The target is a nuclear transport factor 2 family protein from Acidobacteriota.

Target sequence: MSESDNTKVVESIFANFGRGDVPGVLAALAEDVEWLIPGPSIIPYAGLRRGHEEVAQFFMALGGAVEFEQFEPREFVAQGDTIIVLGFERGRVRATEKVFDNPWAMRFQLRRRRVVSFRSYEDTAAVAAAFSPQ

Starting antibody Fv, with each chain numbered sequentially: VH: EVQLVESGGVLVKPGGSLKLSCAASGFILSRYKMSWVRQTPEKRLEWVATIENYNNDEYYTDDVKGRFTVSRDNARNNLFLQMSHLRSEDTGIYYCSRNRLFVGLEFWGRGTTLTVSS VL: DIQMTQSPTSLSVSVGETVTITCRISENIYYALAWYQQKEGKSPQLLVYAADKLEDGVPSRFSGSGSGTQYSLKINSLQSEDFGNYYCQHNFGPKHTFGGGTKVEIK

A model of the two together, with the target as the first chain:
């Protein structure tokens, strides 16, 4: 698999996420994908998920908890079957009305044009603070 | 507070053209995915069109594709639906709605009534 | 295109009864299902999203459930303000469709 091919797969994930195309995102994931969003339990969509069913549930939990004002993948770095995307998001937490700014890095590992592992690295302190009532 | 107020619905003859407007207040329109939904005289709800907030991509239900165009003026916080080649089956109440990713149509306007009849 | 079949088309019920409305979808939509209520003379309002999440301000007598290709809205101990039309809608992908609606009216 070329690094260019893997980058296109990851680019498609972000494009489909932005339009709410859950089928398009899942089609790029292995059936047994590992999908990890870091953070404490006050962040309702944080945690490890495995497979398409649980990843779909992640997107539903995210949509219910956060209204995105910005979501920007900015830099794509490829090495072999690993893609790192650096980006930024600004979200409003529905339950608290608080806003967070969250720079992130997302790591995708691919095999045969499918993501087998995803992990976000981000400012979990900023996100968790926005979910806190006080 | 969030408000959506549609206007422009009138009686139009088949084949005619019309532009509907939706004035938004209480939020920044360009930050949200926006949709048009119509309600037929039989009380069925039909999604018509959506415009994305990330890239302004436009999506349409099949039977309006090529006849309807959704657009917005972010400076004036207005959403539009330009309609042409109107048919009697386009008759209904047209709602604009704030569409939230993975959630649905979280706020609805009051509606504006379009009648397509001879 | 994803097809949606909503049943029943209408219900005639008394206050205090339990109502269940079903939405059947032609393919797996992975919980991307919303329910709307429309009272007479009013615009629709979101009740349930993501199959089973209540929108803020919706009474707890409403609940959503289901998975895959079949979802339900349940109203426990129906109140007089609950009469009206109910619609399901999928949010799976960029195209959306509604179910045909269910009219819930006083017996």
């Amino acid at each position: 698999m070329s690094e260019s091919d893997n980058t296109k797969v990851v680019e498609s994930i972000f494009a489909n996420f932005g339009r709410g195309d859950v089928p398009g995102v899942l089609a790029a994931l292995a059936e047994d994908v590992e999908w990890l969003i870091p953070g404490p339990s006050i962040i309702p969509y944080a945690g490890l998920r495995r497979g398409h069913e649980e990843v779909a549930q992640f997107f539903m939990a995210l949509g219910g908890a956060v209204e995105f004002e910005q979501f920007e993948p900015r830099e794509f770095v490829a090495q072999g079957d690993t893609i790192i995307v650096l980006g930024f998001e600004r979200g409003r937490v529905r339950a608290t009305e608080k806003v967070f700014d969250n720079p992130w890095a997302m790591r995708f590992q691919l095999r045969r044009r499918r993501v087998v592992s995803f992990r976000s690295y981000e400012d979990t302190a900023a996100v968790a603070a926005a979910f806190s009532p006080q | 507070e969030v408000q959506l107020v549609e206007s422009g619905g009138v009686l139009v003859k088949p084949g005619g053209s019309l532009k509907l407007s939706c004035a938004a207040s209480g939020f920044i329109l360009s930050r949200y995915k926006m949709s048009w939904v119509r309600q037929t005289p039989e009380k069925r709800l039909e999604w018509v069109a959506t415009i994305e907030n990330y890239n302004n991509d436009e999506y349409y239900t099949d039977d309006v594709k090529g006849r309807f165009t959704v657009s917005r003026d972010n400076a004036r916080n207005n959403l539009f639906l330009q309609m042409s080649h109107l048919r009697s089956e386009d008759t209904g109440i047209y709602y604009c709605s704030r569409n939230r990713l993975f959630v649905g149509l979280e706020f609805w306007g009051r509606g504006t009534t379009l009648t397509v009849s001879s | 295109d994803i097809q949606m079949t909503q049943s029943p088309t209408s219900l005639s019920v008394s206050v205090g009864e339990t109502v269940t409305i079903t939405c059947r979808i032609s393919e797996n939509i992975y919980y991307a299902l919303a329910w709307y209520q429309q009272k007479e003379g009013k615009s629709p309002q979101l009740l349930v999203y993501a199959a089973d999440k209540l929108e803020d301000g919706v009474p707890s007598r409403f609940s959503g459930s289901g998975s895959g290709t079949q979802y339900s809205l349940k109203i426990n101990s129906l109140q007089s303000e609950d009469f009206g039309n109910y619609y399901c809608q999928h949010n799976f992908g960029p195209k959306h469709t509604f179910g045909g609606g269910t009219k819930v009216e006083i017996k």

The structures and binding changes described here are computed predictions, not experimental observations.

Problem: Is the heavy-chain Y59R/L101M mutant likely to gain or lose affinity for the target?

Solution: Likely neither; predicted affinity holds. In CDR-H2, Arg59 only grazes the target's Arg19, as the tyrosine did. In CDR-H3, Met101 keeps the leucine's contact with the target's Phe17 but lets go of Gly20, while heavy-chain Tyr54 gains a hydrogen bond to the backbone of the target's Gly18. The starting design remains the template.

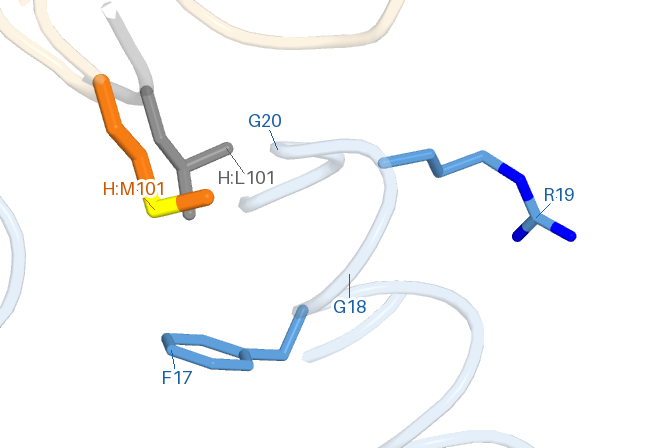
Heavy-chain L101M, with the old side chain in gray, the new one in orange and target residues Phe17, Gly18, Arg19 and Gly20 in blue. Throughout, dashed lines are the polar contacts of just the one model drawn; the text counts only contacts that most of the models share.

Problem: Is tighter or looser binding predicted after heavy-chain R31N/Y32H?

Solution: Tighter, in the model. Both edits sit in CDR-H1, facing an acidic strand of the target. Arg31 forms a salt bridge with the target's Glu69 but also lies near its positive Arg92. Neutral Asn31 gives up the bridge and sheds the repulsion while still touching Glu69. His32 rests against the target's Glu67, as the tyrosine did, and adds a hydrogen bond to it. Either change could explain the gain, and the pair enters the template.

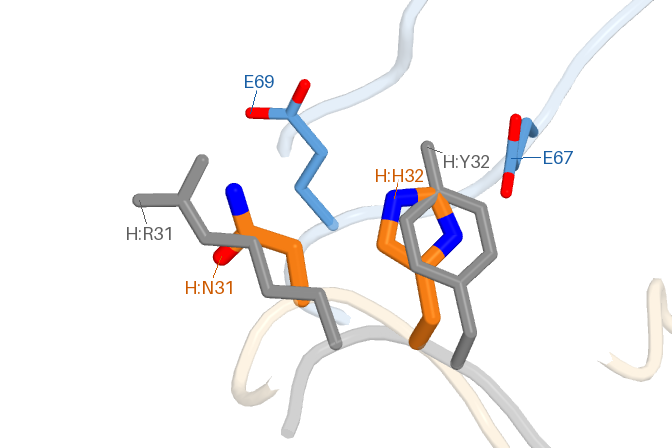
Heavy-chain R31N/Y32H beside target Glu67 and Glu69.

Problem: Relative to the template, is light-chain N28G/Y30F expected to be a tighter or a looser binder?

Solution: Looser, by prediction. In CDR-L1, Gly28 loses the asparagine's faint contact with the target's Pro23. Phe30 keeps the tyrosine's contacts with Leu26 and Ala56 on the target's helices and adds Glu53. Nearby, light-chain Tyr31 slips off the target's Met60, and light-chain Pro94 off its Arg19. Glycine may make the loop too flexible, or the tyrosine hydroxyl may suit these partly polar surroundings. Neither edit is kept.

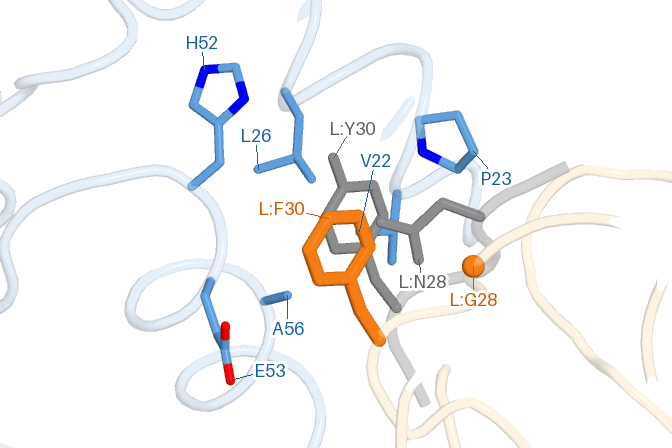
Light-chain N28G/Y30F with target Pro23, Leu26, Glu53 and Ala56.

Problem: If F102L/V103I went into the heavy chain, would the modelled complex be more or less stable?

Solution: Less stable, as modelled. Phe102 of CDR-H3 fills a hydrophobic pocket lined by the target's Phe17, Gly20, Val22, Phe59, Met60 and Gly63. Leucine reaches only Gly20 and Phe59. Ile103 extends the valine's contact with the target's Gly63 to Gly64, which light-chain Tyr49 stops touching. An underfilled pocket is the likeliest cause, although the edits come together. The template stays as it is.

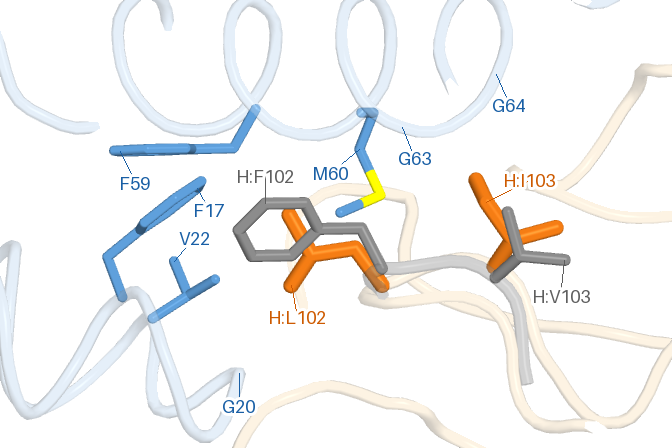
Heavy-chain F102L/V103I among target Phe17, Gly20, Val22, Phe59, Met60, Gly63 and Gly64.

Problem: Does the heavy-chain K33Q/E52D mutant outperform the template in predicted binding?

Solution: Yes, it is predicted to outperform. Lys33 in CDR-H1 and Glu52 in CDR-H2 only skim the target around Gly18 and Arg19. Gln33 now makes a hydrogen bond to the Arg19 backbone, and Asp52 forms a salt bridge with its side chain, as does heavy-chain Asp57. Removing a lysine plausibly makes this patch more welcoming to an arginine. Heavy-chain Arg100 loses its hold on the target's Gly63 and Glu67, but the balance is favorable and both edits are carried forward.

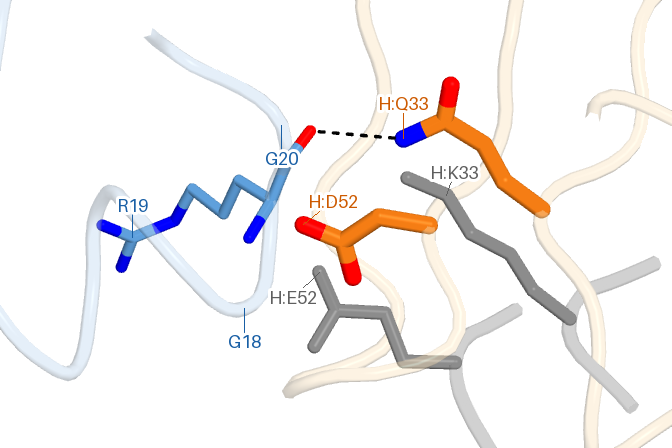
Heavy-chain K33Q/E52D next to target Gly18, Arg19 and Gly20.

Problem: Is a mutant combining heavy-chain R98Q with light-chain A50G likely to gain or lose affinity?

Solution: Likely neither; computed affinity is about the same. Arg98 at the base of CDR-H3 only brushes the target's Glu67, and glutamine makes no lasting contact. In CDR-L2, removing the Ala50 methyl group weakens a contact with the target's Met60, and light-chain Phe92 also leaves the target's Leu26. These contacts seem dispensable, and the template is unchanged.

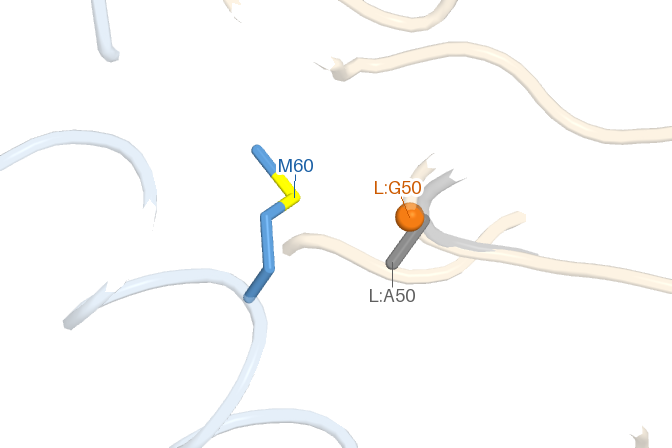
Light-chain A50G beside target Met60.

Problem: Tighter or looser predicted binding after heavy-chain R98N?

Solution: Neither, really, in the model. Asn98 also gives up the arginine's glancing contact with the target's Glu67. Hydrogen bonds appear from heavy-chain Arg100 to the target's Gly63 backbone and from light-chain Tyr31 to its Gln57, without a net benefit. With two neutral replacements tolerated, the charge at position 98 appears to contribute little. The template keeps its arginine.

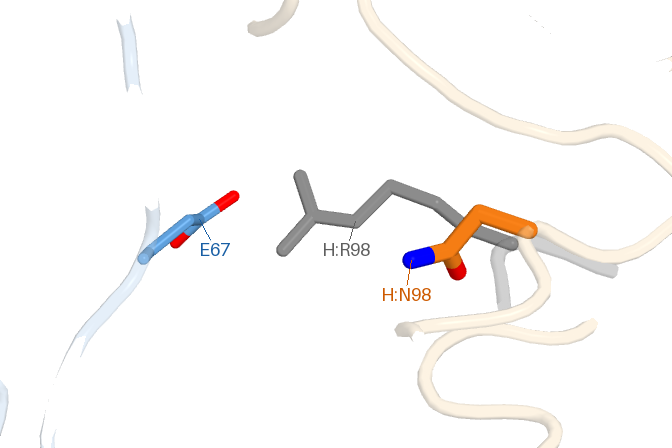
Heavy-chain R98N near target Glu67.

Problem: Compared with the template, should light-chain K95P be a tighter or a looser binder?

Solution: Tighter, according to the prediction. Neither lysine nor proline at this CDR-L3 position stays in contact with the target, so direct contacts cannot explain it. Proline restricts the backbone and, following light-chain Pro94, may stiffen the loop and adjust how the antibody sits.

The contact changes are in the heavy chain. Asn31 settles against the target's Glu69, Asn53 gains a hydrogen bond to the Phe68 backbone, and Gln33 moves its backbone hydrogen bond from Arg19 to Gly18. Heavy-chain Asp57 loses its salt bridge to Arg19, and Tyr54 leaves the target's Ala15. K95P joins the template.

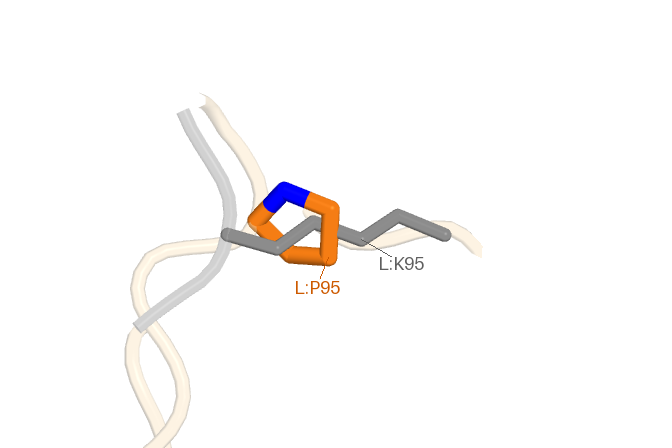
Light-chain K95P, with no target residue close enough to be drawn.

Problem: With R100Q/F102N in the heavy chain, would the predicted complex be more or less stable?

Solution: Far less stable, as computed. Arg100 donates hydrogen bonds to the backbone of the target's Gly63 and Gly64, despite lying against its positive Arg94. Gln100 still finds backbone partners, Gly63 and Val66, and touches Glu67. Small, polar Asn102, however, keeps only Met60 from the hydrophobic pocket. Heavy-chain Asn53 also loses its hydrogen bonds to the target's strand. The vacated pocket probably accounts for much of the drop, and both edits are discarded.

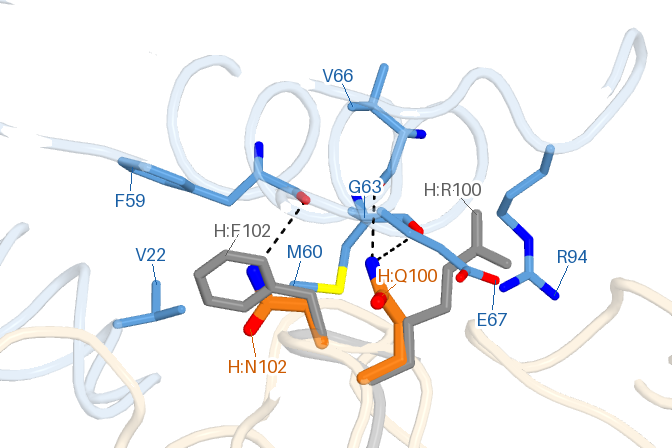
Heavy-chain R100Q/F102N with target Val22, Phe59, Met60, Gly63, Val66, Glu67 and Arg94.

Problem: Is light-chain D56F predicted to outperform the template at binding?

Solution: No, they are predicted to perform alike. Position 56 of CDR-L2 lies at the rim of the interface, where aspartate and phenylalanine both hardly reach the target's Arg94. Either could in principle pair with an arginine, by charge or by stacking, but neither seems close enough. Asp56 stays.

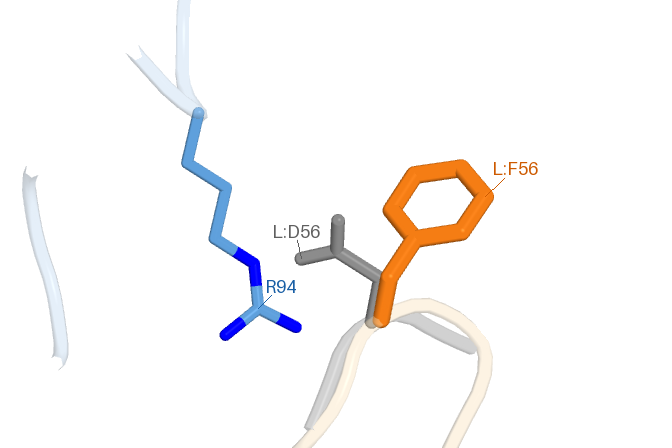
Light-chain D56F near target Arg94.

Problem: Is the light-chain Y31F mutant likely to gain or lose affinity?

Solution: Likely neither; affinity probably holds in the model. Phenylalanine lies against the target's Gln57 just as the CDR-L1 tyrosine does. The hydroxyl makes hydrogen bonds to the target in some earlier structures but not in the current template, so removing it apparently costs little. The edit is not adopted.

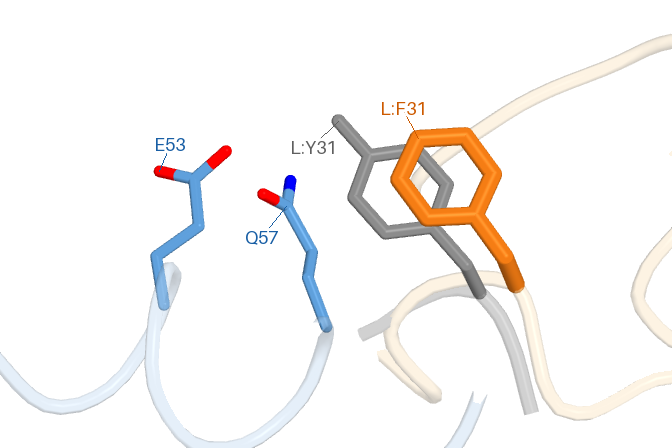
Light-chain Y31F beside target Glu53 and Gln57.

Problem: Is tighter or looser binding expected after heavy-chain Y59I together with light-chain G93Q?

Solution: Neither, really; predicted binding is similar. Tyr59 rests against the target's Arg19 in this template, and isoleucine does the same. In CDR-L3, Gln93 turns the glycine's light touch into closer contact with the target's Asp21 and Pro23. Meanwhile heavy-chain Arg100 trades its hydrogen bond to the target's Gly64 for contact with Glu67. Extra contact does not guarantee a gain, and the template stands.

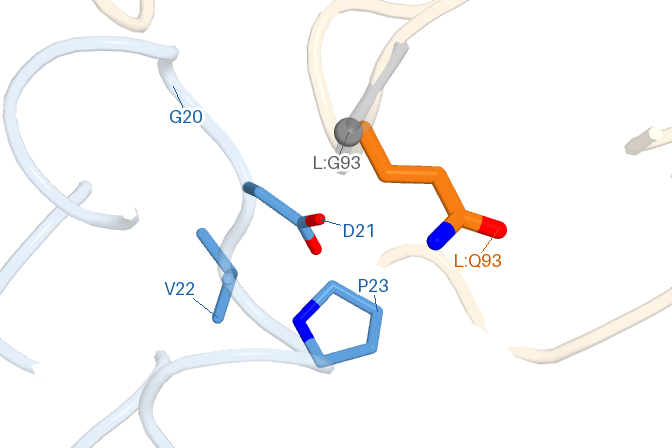
Light-chain G93Q against target Gly20, Asp21, Val22 and Pro23.

Problem: Relative to the template, is heavy-chain R100Y/F102H modelled as a tighter or a looser binder?

Solution: Much looser, by prediction. Tyr100 leans on the target's Glu67 but makes none of the arginine's backbone hydrogen bonds. His102 retains only Gly20 and Met60 from the pocket, and heavy-chain Gln33 loses its bond to the target's Gly18. Histidine is aromatic, but it is smaller and more polar than phenylalanine, so a ring alone may not be enough here. The loss cannot be divided between the edits, and neither is kept.

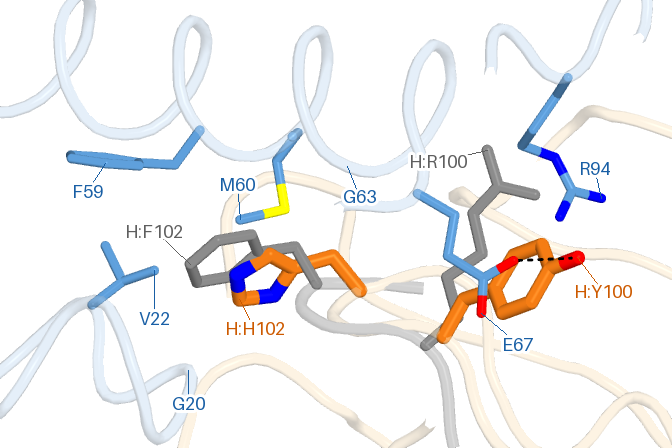
Heavy-chain R100Y/F102H with target Gly20, Val22, Phe59, Met60, Gly63, Glu67 and Arg94.

Problem: If Y59A/E106D went into the heavy chain, would the computed complex be more or less stable?

Solution: About equally stable, as computed. Ala59 no longer reaches the target's Arg19, while heavy-chain Leu101 picks up its Phe17 and Gly20. In CDR-H3, Asp106 is shorter than glutamate but still holds a negative charge near the target's Glu67, so any repulsion presumably remains. The template does not change.

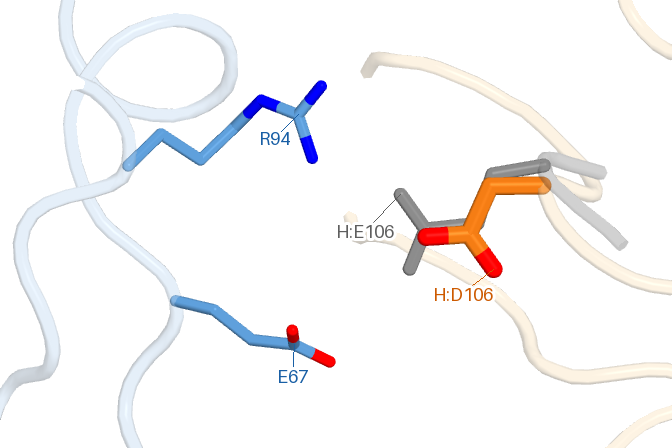
Heavy-chain E106D with target Glu67 and Arg94.

Problem: Does heavy-chain H32N outperform the template in modelled binding?

Solution: No, it is predicted to underperform. His32 both lies against the target's Glu67 and hydrogen-bonds to it, whereas asparagine scarcely reaches it. Heavy-chain Asn31 and Asn53 also release the strand at Phe68 and Glu69, while Tyr54 picks up the target's Phe14, Ala15 and Pro73. This single edit shows that histidine is preferred over asparagine, probably because it has both the reach and the hydrogen-bond donor that Glu67 needs. His32 stays.

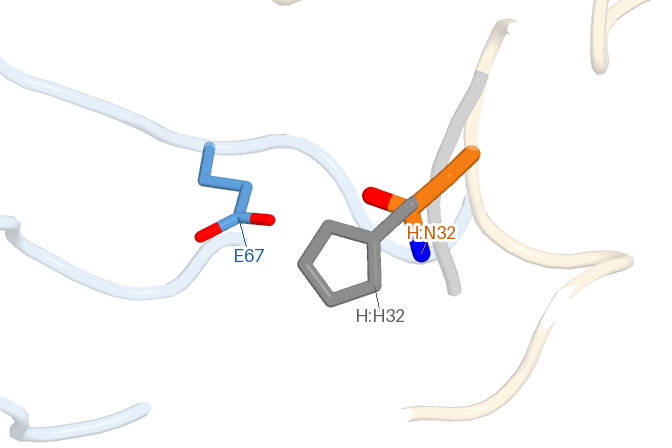
Heavy-chain H32N beside target Glu67.

The best design carries heavy-chain R31N/Y32H/K33Q/E52D and light-chain K95P. It is predicted to bind far better than the starting design, with a confidently modelled interface.

Final sequence: VH: EVQLVESGGVLVKPGGSLKLSCAASGFILSNHQMSWVRQTPEKRLEWVATIDNYNNDEYYTDDVKGRFTVSRDNARNNLFLQMSHLRSEDTGIYYCSRNRLFVGLEFWGRGTTLTVSS VL: DIQMTQSPTSLSVSVGETVTITCRISENIYYALAWYQQKEGKSPQLLVYAADKLEDGVPSRFSGSGSGTQYSLKINSLQSEDFGNYYCQHNFGPPHTFGGGTKVEIK

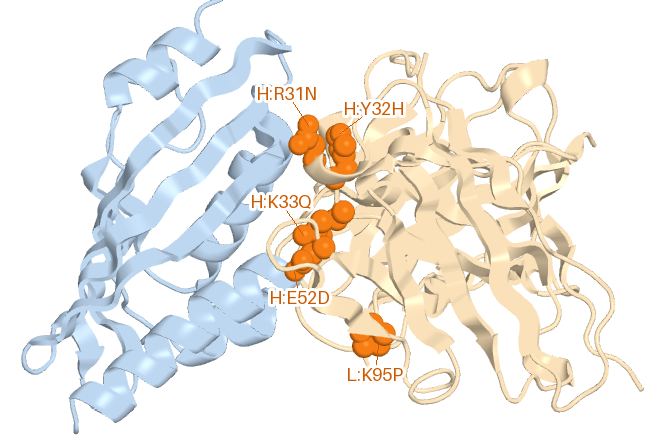
The final complex, with the target in pale blue, the binder in pale orange and side chains that differ from the start as orange spheres.

For this target, the predictions favor a large hydrophobic ring at heavy-chain position 102, filling the pocket around the target's Phe17, Val22, Phe59 and Met60. Every mutant with leucine, asparagine or histidine there fares worse, though each has a second edit. Heavy-chain Arg100, bonded to the target's Gly63 and Gly64 backbone, is also worth keeping, although it is never tested alone.

Along the target's acidic strand, the model favors heavy-chain His32 against Glu67, with neutral Asn31 beside it and Asn53 bonded to the backbone. Near the target's Gly18 and Arg19, it prefers heavy-chain Gln33 and Asp52 to the original lysine and glutamate pair. In the light chain, it favors Pro95, retaining Asn28 and Tyr30 as a pair, and the accompanying contacts of Phe92 with the target's Val22, Pro23 and Leu26.

Heavy-chain positions 59 and 98 and light-chain positions 31 and 56 tolerate the replacements tried, with no predicted gain. The changes to avoid are those that leave the pocket underfilled or polar, or that pull CDR-H1 away from the target's Glu67.